Interviewer: The target is a Clostridium integrase, possibly a single domain of it: MPIVIGKEKDDDDRLYVTFNYTHDRVERIKRIEGHKWNAIKKHWSIPNNREAIDKIVLTFYDEEVMLDASLI

The starting binder is a 124-residue nanobody: QVQLQESGGGLVQAGGSLKLSCTASGLTISSYNMGWFRQIARKKREFVASIFSFLGRTNYLDSVKGRFIISRDDAKNTLYLQMNSLKPEDTAVYYCAAQDPRILSFRVESYGYWGQGTQVTVSS

Predicted starting complex, target first:
């Protein structure tokens, strides 16, 4: 099950990040500066900037990361 | 019909340089994540370098960082790999590959289009 990144609805400055939970994935997403858990929408969010995107690519280098259509 | 065709391989002495080319037809390289993989004898194909369509991010295998430079020429629909400071352990068949621009992966299994490969041999 891949990690999915998309544009946060109603907030152009944030990206959502969703995945099937593992302890390891949660520990990795927490390495991204500005990470937040959204308990209502049940997903993580990160800043929509080059630094956060670069960090998520490097941090999840061994996984499949997919971009939602909202980003492209 | 998608076709990827590599060229520029050959025999070179250690410390030398080669520039590989991959010309694409049937797809637009700027719209795909393009990558180079290599197969060392008796081993699985391994990731070498890529350019993601998203943000143009370049990515490299750690052992080639600073020596290899991936680039593309959108007008010629051609991907390049400039390989400098070559070592005997860089000897391999090098493959050009393309994956869906929505997939940010370095795994062989995520690439759907492949060239036939070009041999690079680095002698000591």

Where do they meet?

Designer: Every structure and binding effect here is inferred by computation, not observed. Numbering is sequential along each chain, with no antibody scheme. The binder's CDR2 sits against a target helix bearing Ile53, Asp54 and Val57. Its CDR3 pairs backbone to backbone with a target strand at Val65 and Leu67, beside an acidic loop running from Asp62 to Glu64.

Interviewer: Each round mutates the incumbent, the best binder so far. What does Y111F/G112K do?

Designer: Predicted binding is reduced. Neither CDR3 position holds a steady contact with the target before or after, so the contacts don't explain the loss.

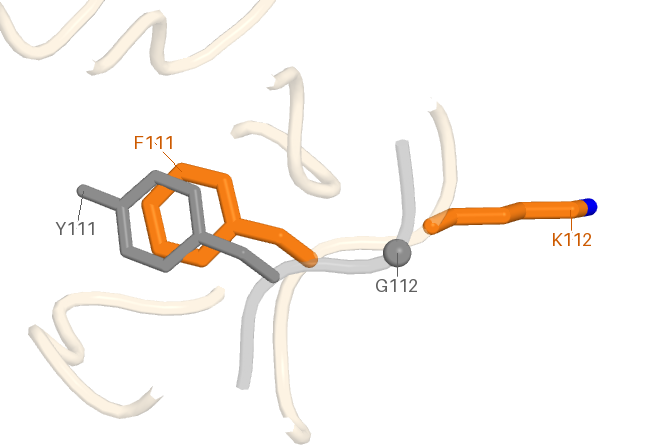
Y111F/G112K, with old side chains gray and new ones orange; target residues, blue in close-ups, are too distant to appear. These views use one predicted model apiece and draw its polar contacts as dashes; the description keeps to bonds found in a majority of the models.

Interviewer: And R102P?

Designer: The predicted effect is strongly negative. Arg102 in CDR3 makes a backbone hydrogen bond with target Leu67 and rests against Ile72. The mutant has no reliable bound position. Proline lacks an amide hydrogen and restricts the backbone, either of which could disrupt strand pairing.

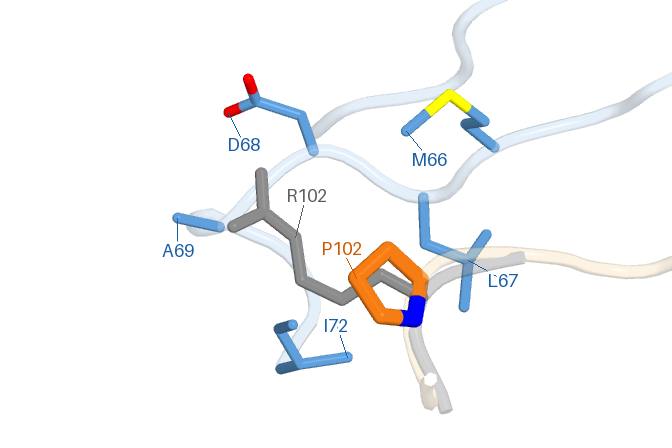
R102P beside target Met66, Leu67 and Ile72.

Interviewer: What about N59E, in CDR2?

Designer: It is expected to reduce affinity sharply. Asn59 only grazes target Val57, yet the mutant cannot be placed with confidence. Added negative charge may be unwelcome near this acidic surface.

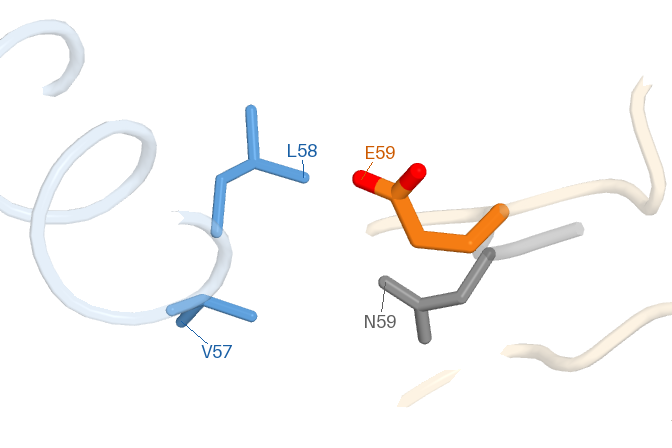
N59E near target Val57 and Leu58.

Interviewer: How does P101Q/F106G fare?

Designer: Predicted binding is greatly reduced. In CDR3, Pro101 brushes target Leu67, while Phe106 lies against target Val57 and Tyr61. The mutant yields no convincing complex. Losing the aromatic ring could matter, as could loosening the loop, but the paired mutations don't separate these.

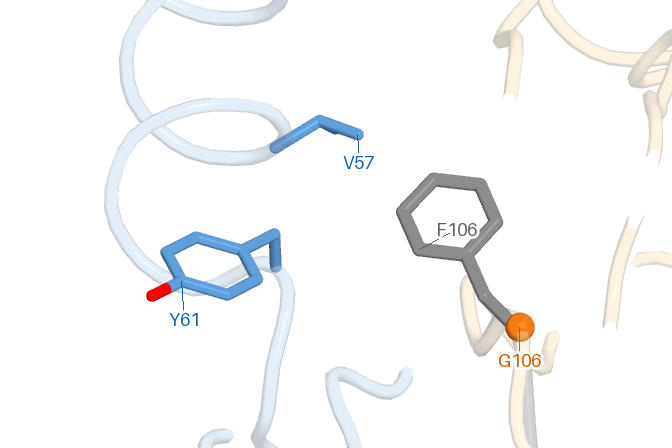
F106G with target Val57 and Tyr61.

Interviewer: What happens with R57N/L104F?

Designer: The predicted effect is strongly negative. Binder Arg57 forms a salt bridge with target Asp54 and touches Val57, whereas asparagine hardly reaches Asp54. Binder Phe104 keeps leucine's backbone bond to target Val65, but its packing shifts from Val65 to Val57, which binder Phe106 no longer touches. The two rings may compete for space.

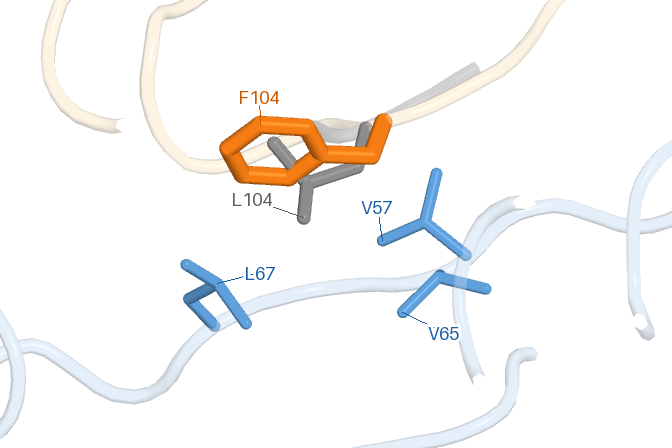
L104F among target Val57, Val65 and Leu67.

Interviewer: And R57S alone?

Designer: Predicted binding is improved, and this becomes the incumbent. Serine replaces the salt bridge with a hydrogen bond to target Asp54. Binder Phe52 and Leu104 now meet target Val57, and binder Leu55 gains a backbone hydrogen bond to target Arg50. A small polar residue may let its neighbours settle against the helix. Asparagine is also shorter than arginine, but L104F obscures its effect.

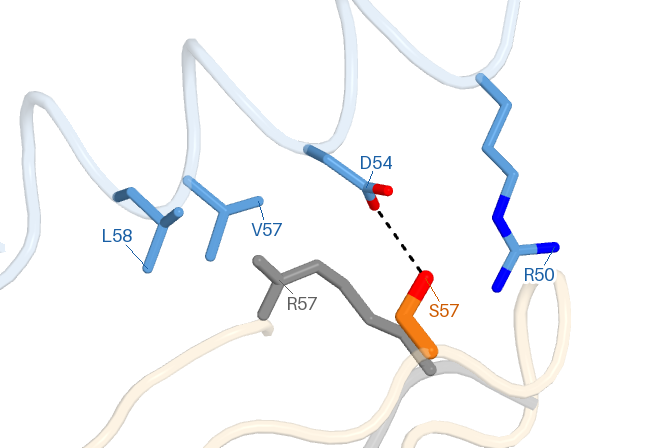
R57S facing target Arg50, Asp54 and Val57.

Interviewer: With Ser57 in place, what does F54V/L104F do?

Designer: It is expected to reduce affinity. Binder Phe54 reaches target Ile53, Leu67, Leu71 and Ile72, while valine keeps only the leucines. Binder Phe104 has the same partners as Leu104. The lost hydrophobic coverage or the bulkier ring may outweigh gains elsewhere, including a salt bridge from binder Arg107 to target Glu64.

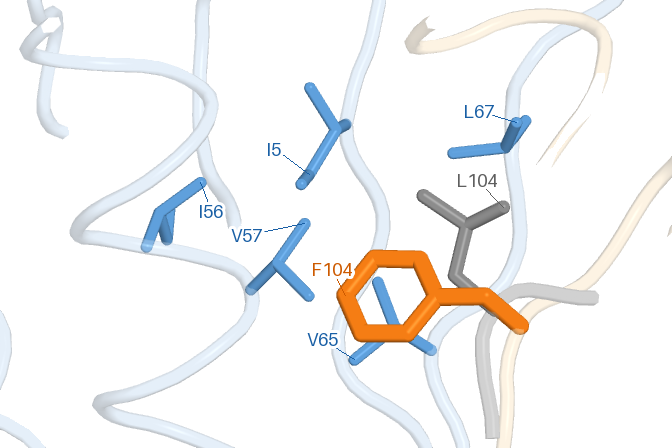
L104F surrounded by target Ile5, Val57, Val65 and Leu67.

Interviewer: What about R102I/I103R?

Designer: Predicted binding is much reduced. Binder Ile102 preserves the backbone bond to target Leu67, and Arg103 turns a packing contact with target Glu64 into a salt bridge. However, binder Phe54 loses target Ile53 and Leu67. An attractive charge pair in CDR3 may come at the expense of CDR2's fit.

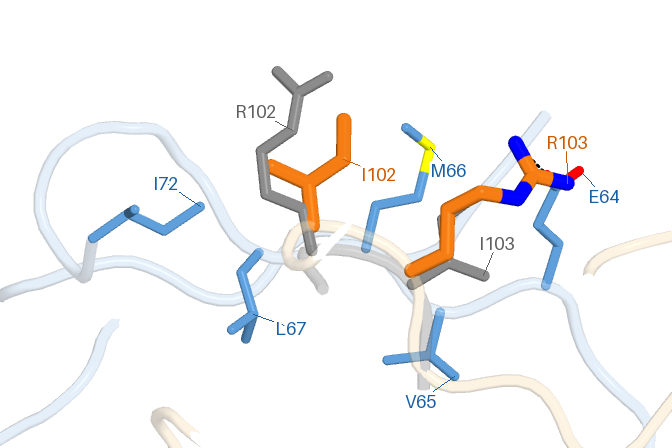
R102I/I103R along target Glu64 to Leu67, with Ile72.

Interviewer: And G56A/L104F?

Designer: The predicted effect is strongly negative. Binder Ala56, like glycine, only skims target Arg50. Binder Phe104 adds a contact with target Ile5, but CDR2 loses Ser57's hydrogen bond and Phe54's contact with target Ile53. Phenylalanine at 104 has now accompanied three losses, which suggests it is too bulky, though each involves another mutation.

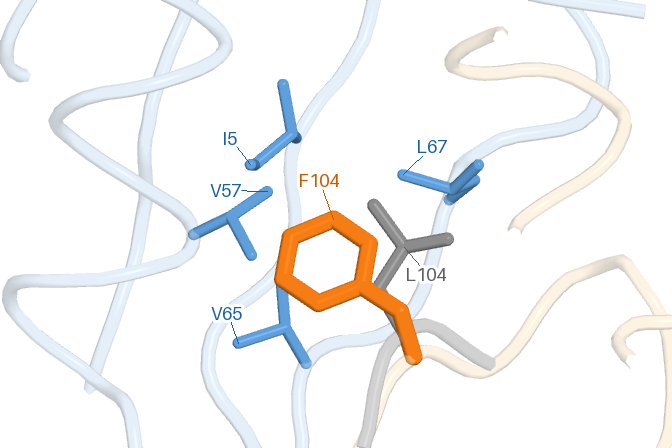
L104F with target Ile5, Val57, Val65 and Leu67.

Interviewer: What comes of F52I/R102Y?

Designer: It is expected to reduce affinity greatly. The mutations replace binder Phe52, which touches target Val57, and binder Arg102, which pairs with the strand. No dependable bound arrangement emerges, and either change could be responsible.

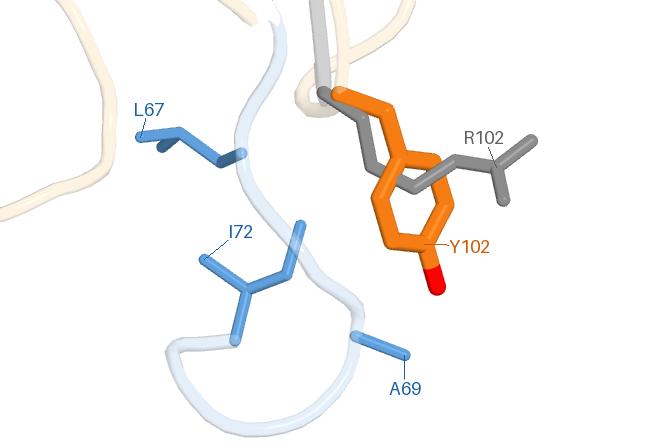
R102Y near target Leu67, Ala69 and Ile72.

Interviewer: How about I103Y/L104I?

Designer: Predicted binding is sharply reduced. Binder Ile103 lies against target Glu64, and Leu104 fits among target Val57, Val65 and Leu67. The mutant's placement is uncertain. Isoleucine branches closer to the backbone than leucine and may fit poorly, or the larger tyrosine may be at fault.

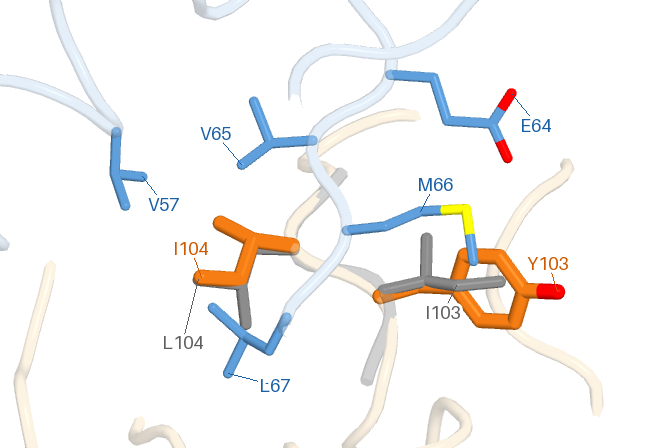
I103Y/L104I beside target Val57 and Glu64 to Leu67.

Interviewer: And G56Y/R107N?

Designer: The predicted effect is negative. Binder Arg107 lies along target Asp62 and Glu63, while the shorter, neutral asparagine scarcely reaches Asp62. Binder Tyr56 adds no firm contact, and Ser57 loses its hydrogen bond. Both loops may contribute to the decline.

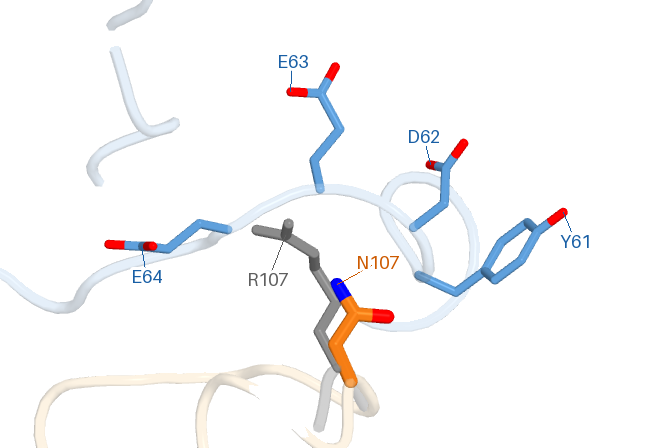
R107N opposite target Tyr61 to Glu64.

Interviewer: What does F54I/G56E do?

Designer: It is expected to enhance affinity, so both mutations join R57S in the incumbent. Binder Ile54 keeps target Leu67 and Ile72 but gives up Ile53 and Leu71, and binder Ser57's hydrogen bond disappears. Binder Glu56 only grazes target Arg50. Their opposite charges might help, but the contacts don't explain the gain.

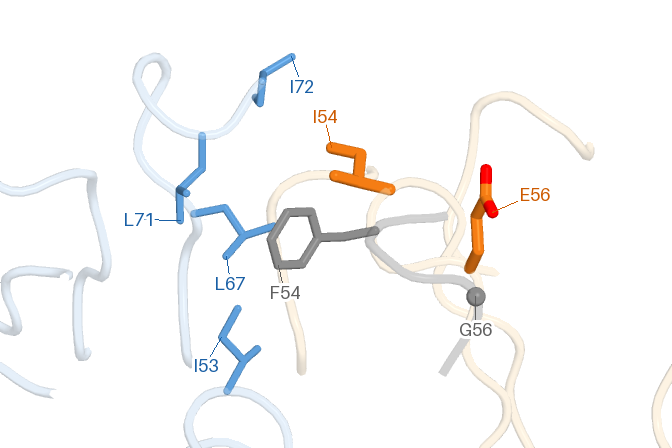
F54I/G56E with target Ile53, Leu67, Leu71 and Ile72.

Interviewer: What about R107E on that background?

Designer: Predicted binding is greatly reduced. Arginine rests against target Asp62 and Glu63, and with glutamate there is no trustworthy pose. Repulsion from the acidic loop is the likely reason.

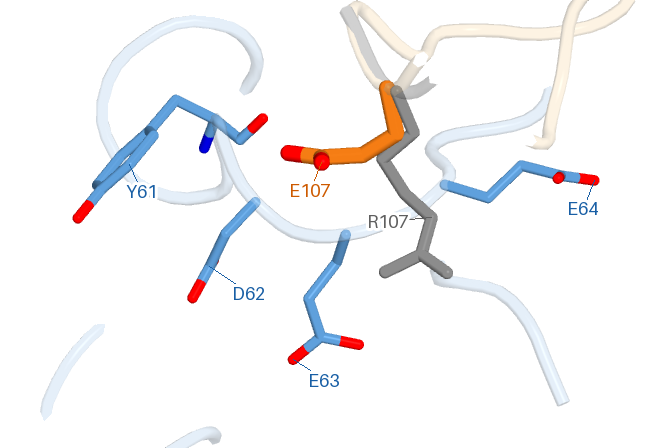
R107E, overlaid on the earlier design's pose, beside target Tyr61 to Glu64.

Interviewer: And S110N?

Designer: The predicted effect is strongly negative. Ser110 in CDR3 hydrogen-bonds to target Glu64, while asparagine makes no lasting contact. Binder Ile103 and Ser105 also lose Glu64, and Arg107 loses target Asp62. The small hydroxyl seems to hold this stretch against the acidic loop.

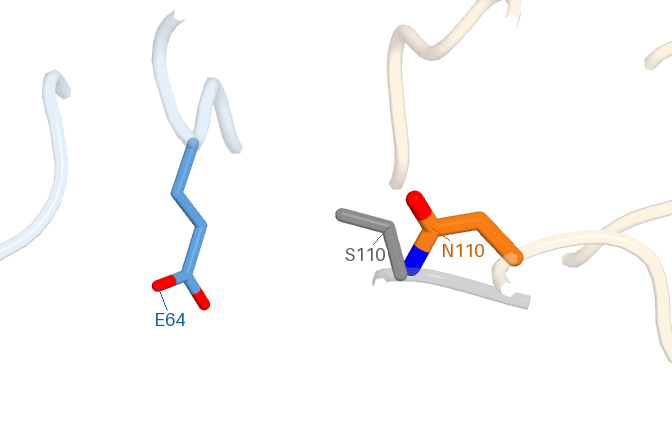
S110N next to target Glu64.

Interviewer: How does L55T/Q99M fare?

Designer: Predicted binding is improved, and both mutations enter the incumbent. Binder Thr55 keeps the backbone bond to target Arg50 but sheds leucine's contact with Ile53. Binder Ser57 regains its bond to target Asp54 and Phe106 reaches target Leu58, although Leu104 loses its packing against target Val65. Binder position 99 has no steady contact either way. Threonine may help CDR2 settle, but methionine could act indirectly.

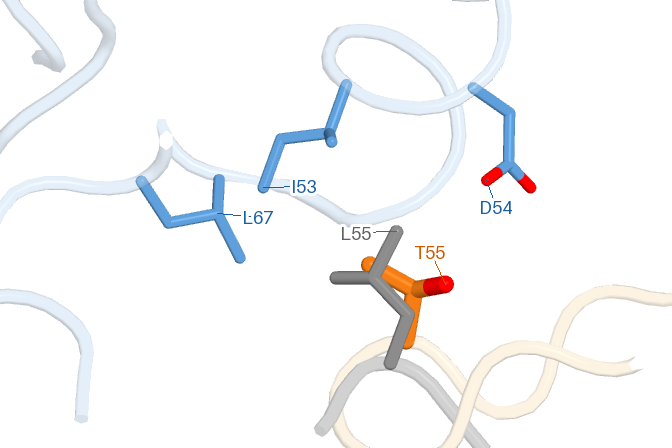
L55T near target Ile53, Asp54 and Leu67.

Interviewer: What about Y32N/R102L?

Designer: Predicted binding is essentially unchanged, so the incumbent stays. Position 32 in CDR1 makes no steady contact. Binder Leu102 retains the backbone bond to target Leu67 and the contact with Ile72, suggesting that arginine's charge is dispensable here.

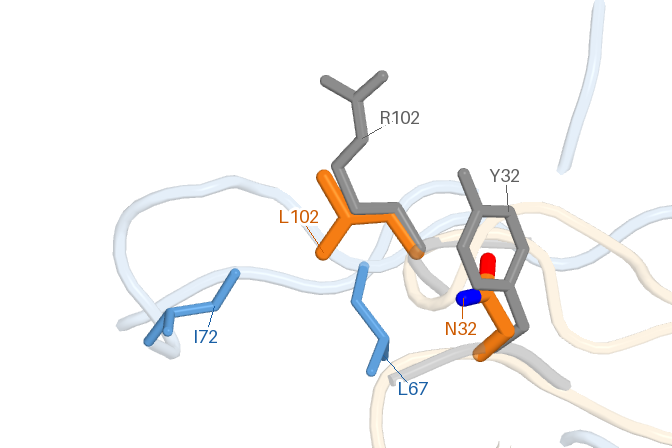
Y32N/R102L with target Leu67 and Ile72.

Interviewer: And I29V/D100S?

Designer: The predicted effect is about neutral, and neither mutation is kept. These CDR1 and CDR3 positions do not engage the target steadily before or after. Binder Arg107 gains a hydrogen bond to the backbone of target Asp62, without evident benefit.

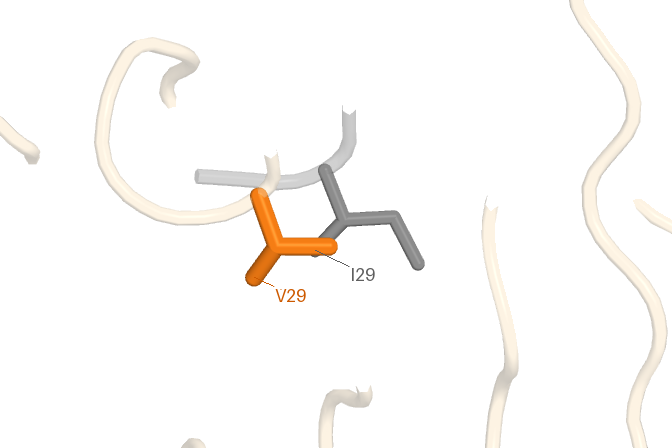
I29V, with no target residue near enough to show.

Interviewer: Which design is best overall?

Designer: The one carrying F54I/L55T/G56E/R57S/Q99M. Its predicted binding is greatly improved over the start, and its interface is modelled with confidence: QVQLQESGGGLVQAGGSLKLSCTASGLTISSYNMGWFRQIARKKREFVASIFSITESTNYLDSVKGRFIISRDDAKNTLYLQMNSLKPEDTAVYYCAAMDPRILSFRVESYGYWGQGTQVTVSS

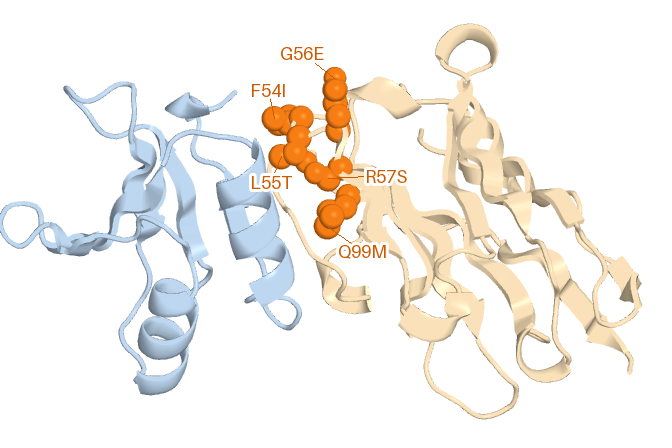
The final complex, with the target pale blue, the binder pale orange and the mutated side chains as orange spheres.

Interviewer: So what does this target want from a binder?

Designer: The predictions favor a CDR3 whose backbone pairs with target Leu67 and Val65 through positions 102 and 104. Arginine or leucine can serve at 102, while Leu104 and Phe106 cover the hydrophobic patch around target Val57. Facing the acidic loop, they favor a positive Arg107 and the small hydroxyl of Ser110.

In CDR2, they favor a small hydrogen-bonding serine at 57, opposite target Asp54. Hydrophobic Ile54 meets target Leu67, and the backbones of Thr55 and Glu56 bond to target Arg50, though those three residues are supported only by paired mutations.

They argue against proline at binder position 102, glutamate at 59 or 107, and asparagine at 110. With less certainty, they also discourage replacing Leu104 with phenylalanine or isoleucine, or removing the ring of Phe106.